# Fitting a nanobody to a PaaI family thioesterase

How do you cover a surface where greasy side chains sit beside charges and exposed backbone? Burying the greasy parts is favorable, but polar groups stripped of water need new partners. That is the problem our nanobody faces on a PaaI family thioesterase from a Syntrophomonadaceae bacterium. Every structure and binding outcome here is computed, not measured.

Here is the target: MSAKGKDVKEAFLQALGEWPQCSLFMQSRMISALPEEGSMTISFPVLNTYANPAGSMQAGFYSAAFDNVFGPLCYMATGTPHSVAINLNTEYHRPAFPGDELTITARVVQSGRRKVFMTAKAYNQHDKLVATSSCNYLLLNHNN

And the starting nanobody: EVQLVESGGGLVQAGGSLRLSCVASGITFGRGFTAWYRQPPGNERDWVATILLGATSYADSVKGRFTVSRDNAKNTLYLQMNSLEPEDTATYYCWDLRNLIWGQGTLVTVSS

Predicted complex (target, then binder):
Amino acid sequence: MSAKGKDVKEAFLQALGEWPQCSLFMQSRMISALPEEGSMTISFPVLNTYANPAGSMQAGFYSAAFDNVFGPLCYMATGTPHSVAINLNTEYHRPAFPGDELTITARVVQSGRRKVFMTAKAYNQHDKLVATSSCNYLLLNHNN
Amino acid sequence: EVQLVESGGGLVQAGGSLRLSCVASGITFGRGFTAWYRQPPGNERDWVATILLGATSYADSVKGRFTVSRDNAKNTLYLQMNSLEPEDTATYYCWDLRNLIWGQGTLVTVSS
Repeated sequence: MSAKGKDVKEAFLQALGEWPQCSLFMQSRMISALPEEGSMTISFPVLNTYANPAGSMQAGFYSAAFDNVFGPLCYMATGTPHSVAINLNTEYHRPAFPGDELTITARVVQSGRRKVFMTAKAYNQHDKLVATSSCNYLLLNHNN
Repeated sequence: EVQLVESGGGLVQAGGSLRLSCVASGITFGRGFTAWYRQPPGNERDWVATILLGATSYADSVKGRFTVSRDNAKNTLYLQMNSLEPEDTATYYCWDLRNLIWGQGTLVTVSS
């Protein structure tokens, strides 16, 4: 059964208020938020400042982009911004260059009492797979 | 066993009111995305109302008539439906994103 749900992008952005500085730095642009699919899609321009000496996007910036999707997705799913990544595993399949646009869709795969496991795929403006990522977020308890 | 169970459906005359409940067992509603959906007879499941990060929002067709709320102490999501119309006839489902689970549904029939 396919999940056909409401895109809650506008409602999520209103409830979020301000983007975190890391998201603003990367110029995050929300494309969709589809809770029935457990997914969120955000696009990022590949900025000149991301380039390594060979002229392609440095590997670390892919992970930063992925984490800027995992964060809001986890927030939508759990209702709390208080979490930390335990791991962030990124595989690189195709180079990206300044001027490219990366579209990242992340999906909740499994949620436990204190952990949320998510995966994501990044595509460029030509619909080619550029990178993939997975992570576990740990939800923090602020009552101690 | 983990489940969401909706209740409160039934037959009601146009203009009437019903309050639906969705009780979670084996899991706890958190503060994450929760929502009501409905499936009219012979049609696809449509979004109705959402609680997202403490804010509520509604489909245009129910705005002003329906109110969604959550009581975490009772582990229950509610949908108050007022000024019911025959077009509101549907099976109503709740969805909890955190736990990736749908309820079984409760039928609402609004007669003219």

Numbering is sequential along each chain and follows no antibody scheme. Each variant is built on, and compared with, the best design so far, which we call the baseline.

## CDR3 and CDR1 around target P35 and M76

We begin with S to A at position 57, L to N at 97 and L to T at 100. Binder S57 has no lasting contact, L97 rests on target P35, M76 and A77, and L100 on target V108 and V109. Predicted binding is greatly reduced. No reliable pose emerges, perhaps because two hydrophobic contacts turn polar.

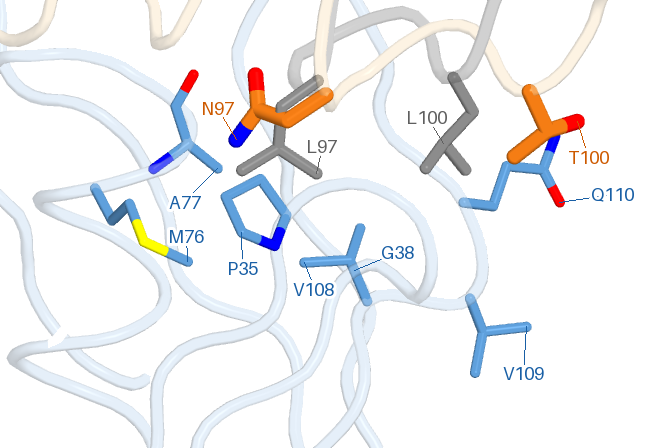
L to N at 97 and L to T at 100, overlaid on the earlier pose near target P35 and V108, with old side chains gray, new ones orange and target residues blue. Only one of the repeated predictions is pictured each time, with dashes for its possible hydrogen bonds; the discussion ignores those that don't recur across predictions.

Now take F to Y at position 33 and W to F at 95. Both original rings touch target P35. Binder F33 shares a backbone hydrogen bond with target M76, while W95 bonds to target P35's backbone. The pair is expected to enhance affinity and becomes the baseline. The new rings keep their packing, although position 95 loses its hydrogen bond and binder R98 loses its backbone bond to target S111. Apparently those bonds are dispensable.

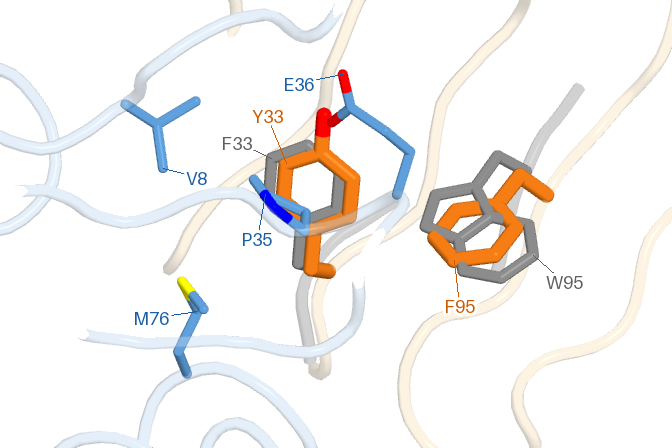
F to Y at 33 and W to F at 95, beside target P35, E36 and M76.

Next comes L to M at position 97, where leucine meets target P35, G38, M76 and A77. Predicted binding is improved, and we keep the edit. Methionine has the same neighbors, so its flexible, unbranched chain may simply fit them better.

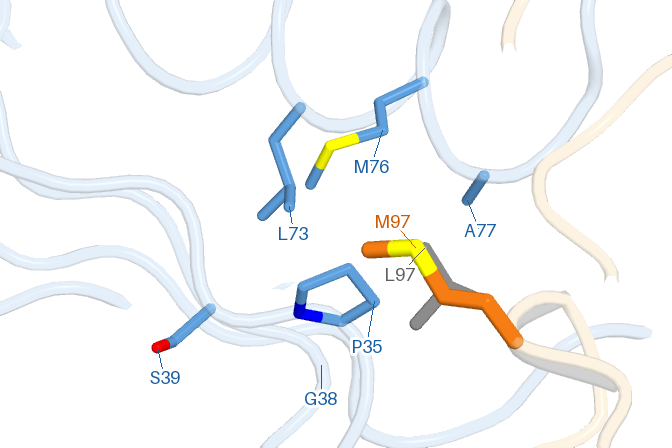
L to M at 97, among target P35, G38, M76 and A77.

In CDR1, consider G to L at position 32 and Y to M at 33. Their backbones bond to target T78 and M76 respectively, and the tyrosine touches target V8 and P35. This is expected to hurt badly. The binder cannot be placed reliably; the loop may need glycine's freedom, the ring, or both.

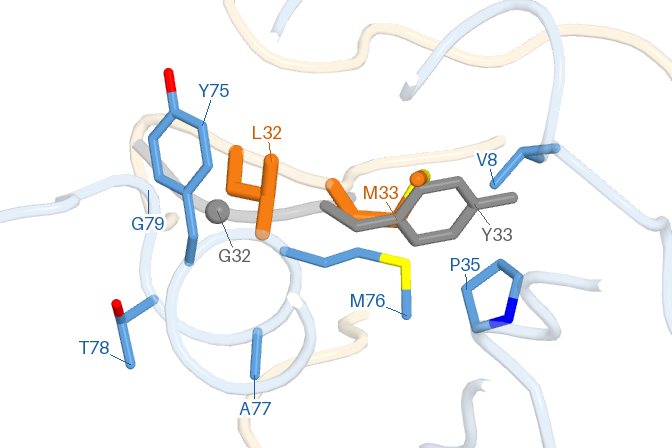
G to L at 32 and Y to M at 33, near target M76 and T78.

What about R to S at position 31 with M to F at 97? The arginine touches target G79, and the methionine lies among target P35, G38, M76 and A77. Predicted binding is sharply reduced. Phenylalanine additionally reaches target L73 and V108, but binder G32 loses its bond to target T78. Possibly the ring displaces CDR1, though the serine could also be responsible.

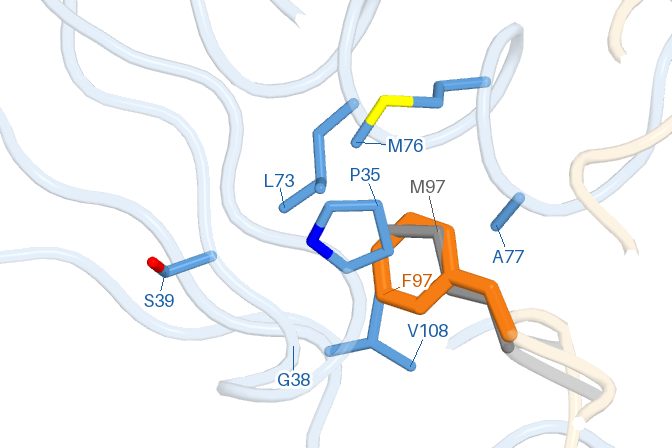
M to F at 97, with target P35, L73, M76 and V108.

## CDR2 at target F12, and the flanks of CDR3

This variant combines L to W at position 52, F to W at 95 and L to K at 100. Binder L52 covers target V8, A11, F12 and M76, F95 meets target P35 and E36, and L100 now only grazes the surface. The combination is expected to reduce affinity substantially. Binder W52 and K100 bond to the backbones of target M76 and V108, but binder Y33 loses its bond to target M76, and L53 leaves target F12 and A15. The gains seem not to repay the disruption.

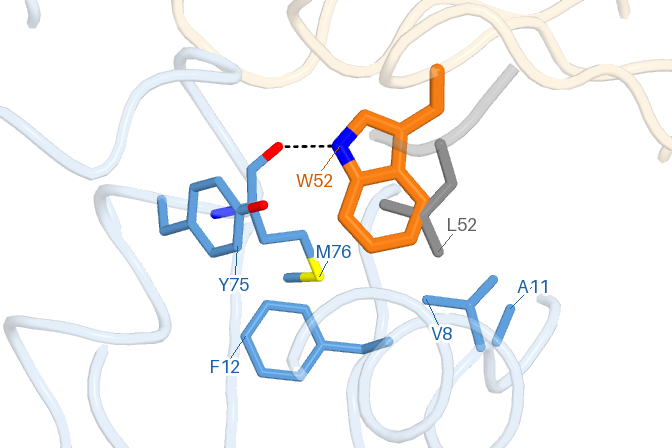
L to W at 52, beside target A11, F12 and M76.

Starting from those same contacts, try L to K at position 52 and F to I at 95. Predicted binding is much reduced. There is no dependable pose to inspect, but charge on a hydrophobic patch and a lost ring are both plausible costs.

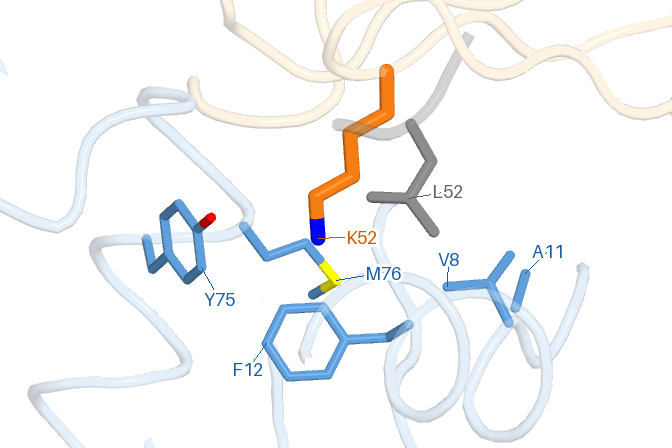
L to K at 52, overlaid on the earlier pose near target V8, A11 and F12.

Now make L to H at position 100, where leucine skims target P35 through G38, and V108. Predicted binding is essentially unchanged, so the baseline stays. Histidine just brushes target E36, suggesting that this position contributes little here.

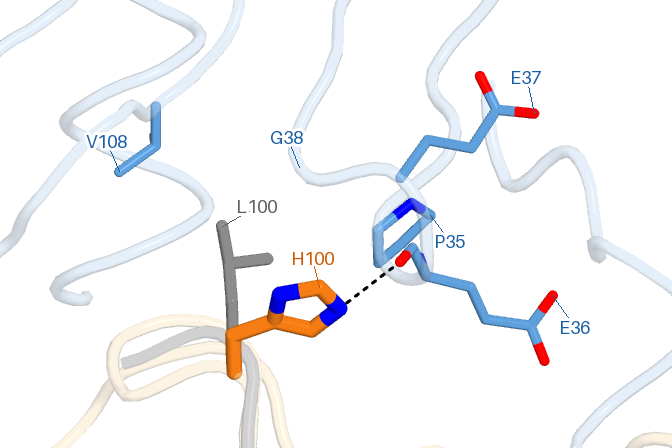
L to H at 100, near target E36 and V108.

Take L to W at position 52 alone, replacing the leucine on target V8, A11, F12 and M76. The edit is expected to hurt. Tryptophan shifts onto target F12, A15 and M76 and bonds to the last one's backbone, while binder L53 again loses target F12 and A15. The larger ring probably crowds its neighbor.

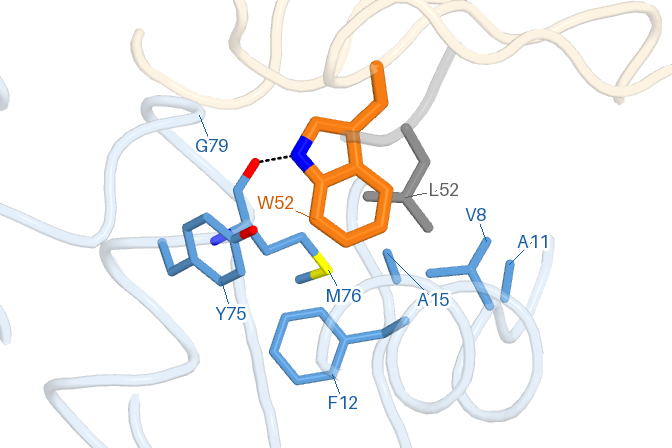
L to W at 52, against target F12, A15 and M76.

Then we have Y to I at position 33, L to N at 53 and L to W at 100. Binder Y33 contacts target V8, P35 and M76, L53 lies on target F12, A15 and Y75, and L100 is peripheral. We expect a large reduction in affinity. No convincing pose forms, possibly because CDR1 and CDR2 give up packing together.

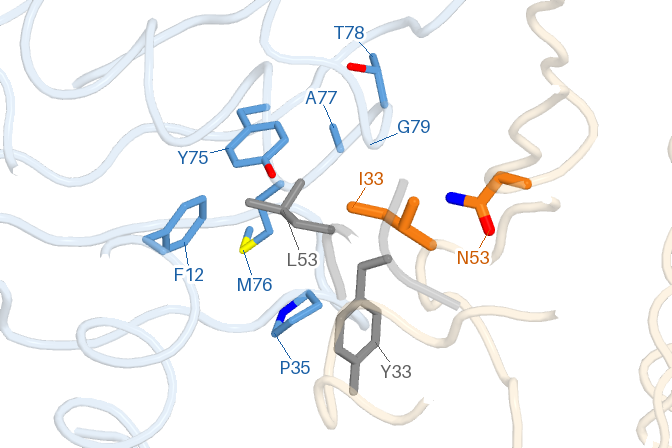
Y to I at 33 and L to N at 53, near target F12, P35 and Y75.

## The edge at target S111, and the central patch

Consider Y to R at position 33, L to H at 52 and R to F at 98. Binder Y33 and L52 occupy the hydrophobic surface around target V8, while R98 touches target T78 and hydrogen-bonds to target S111 and the backbones of G112 and R113. Predicted binding is severely reduced. Without a trustworthy pose, we can only suspect that polar replacements at 33 and 52 contribute.

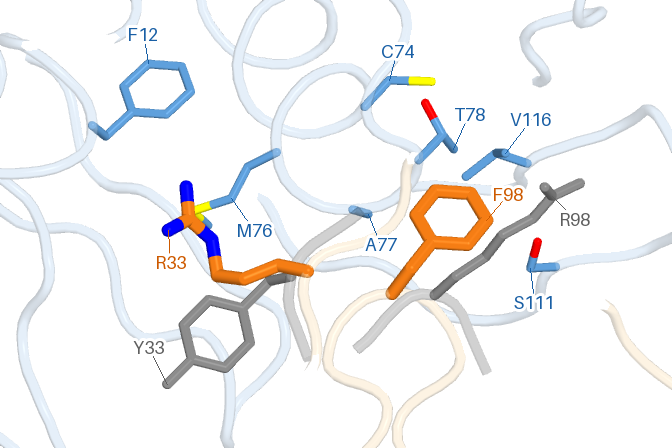
R to F at 98 and Y to R at 33, overlaid on the earlier pose near target M76, T78 and S111.

We return to position 95 for F to W, where phenylalanine sits on target P35 and E36. This is expected to reduce affinity. Tryptophan retains both partners and regains its bond to the target P35 backbone, so the contacts don't explain the preference for phenylalanine.

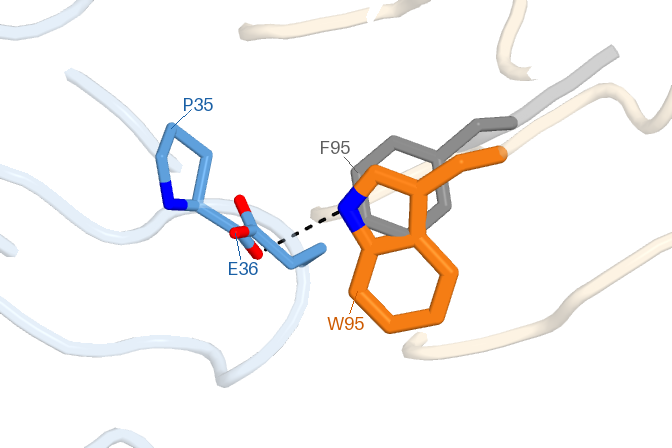
F to W at 95, beside target P35 and E36.

Another variant makes R to G at position 31, R to M at 98 and N to Y at 99. Binder R31 touches target G79, R98 bonds to target S111 through R113, and N99 hardly reaches target S111. Predicted binding is improved, and all three enter the baseline. Binder G31 gains a backbone bond to target T78. M98 lies against target T78 and S111, bonding to the serine through its own backbone, and Y99 also covers that serine. Together these may outweigh the lost arginine bonds, but no edit is isolated.

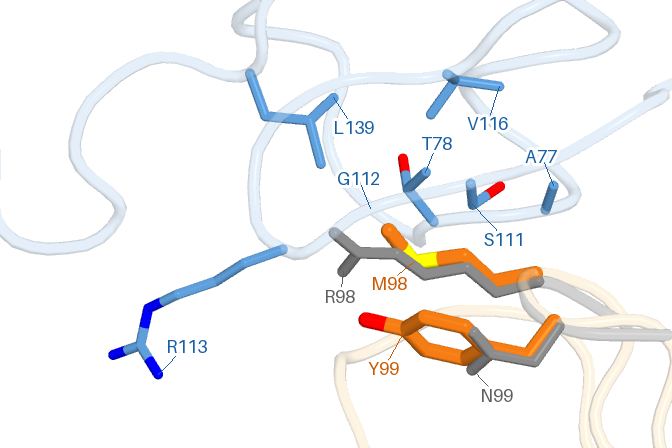
R to M at 98 and N to Y at 99, near target T78 and S111.

From there, try L to W at both positions 52 and 53, with M to Y at 98. The leucines cover target V8, A11, F12, A15, Y75 and G79, and the methionine meets target T78 and S111. This is expected to hurt considerably. Tyrosine extends to target V116 and L139, and new hydrogen bonds appear, yet position 52 abandons target V8 and A11, and 53 loses target F12. Disturbed CDR2 packing may dominate.

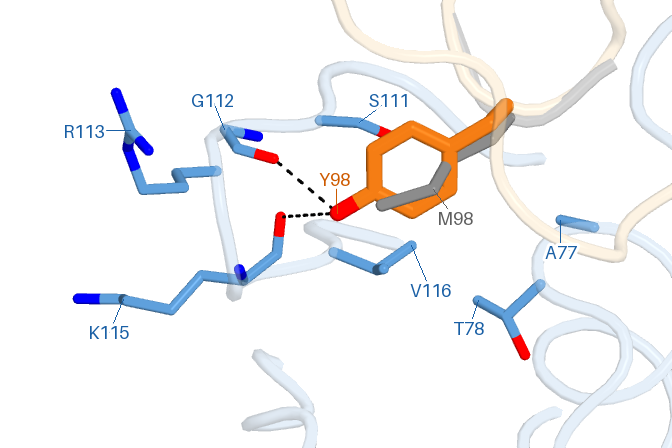
M to Y at 98, with target T78, S111, G112 and V116.

Now combine Y to F at position 33, L to G at 53 and M to L at 97. Binder Y33 and M97 both contact target P35 and M76, while L53 covers target F12, A15, Y75 and G79. Predicted binding is greatly reduced. Positions 33 and 97 keep their partners, but glycine holds no stable contact, and binder L52 slips off target V8 and A11. Removing the side chain at 53 probably adds to the cost of giving up methionine.

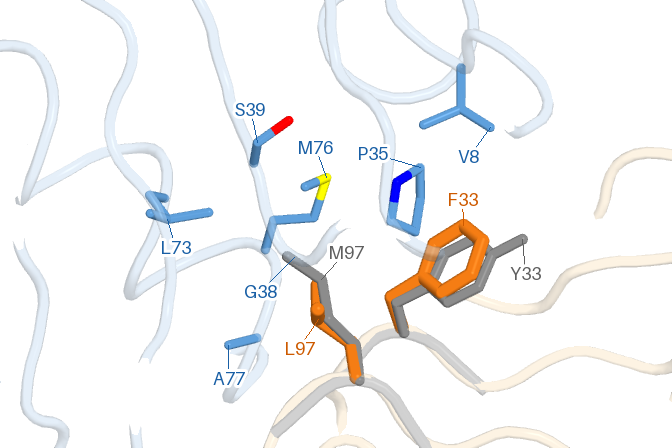
M to L at 97 and Y to F at 33, around target V8, P35 and M76.

## The whole interface

The best design overall carries G31, Y33, F95, M97, M98 and Y99, and its predicted binding is much improved over the start.

Here is its sequence: EVQLVESGGGLVQAGGSLRLSCVASGITFGGGYTAWYRQPPGNERDWVATILLGATSYADSVKGRFTVSRDNAKNTLYLQMNSLEPEDTATYYCFDMMYLIWGQGTLVTVSS

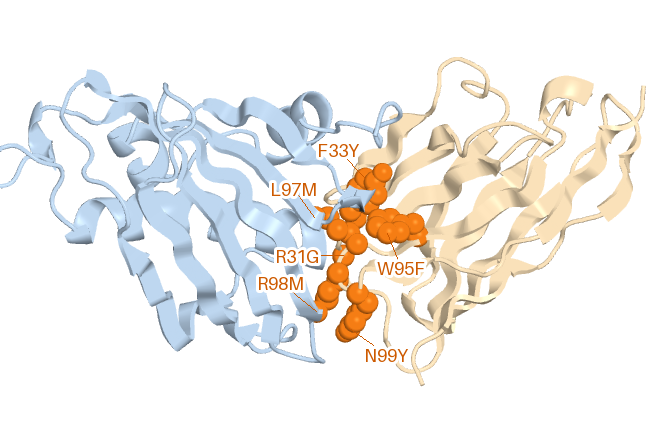
The final complex, with the target pale blue, the binder pale orange and side chains that differ from the start as orange spheres.

So what does this target want? Around target P35 and M76, the predictions favor phenylalanine over tryptophan at binder position 95 and methionine over leucine at 97, each supported by a single edit. Around target F12, they favor medium-sized hydrophobic side chains, the leucines at 52 and 53.

On evidence from combined edits, they also favor glycines at 31 and 32 and a ring at 33, with the CDR1 backbone bonded to target T78 and M76, plus methionine and tyrosine at 98 and 99 against target S111. Position 100 tolerates histidine.

The predictions argue against tryptophan at 52, and against combinations that put polar residues on the hydrophobic patches or strip their packing away. Above all, be wary of an extra contact or hydrogen bond that comes at the expense of a neighbor's fit.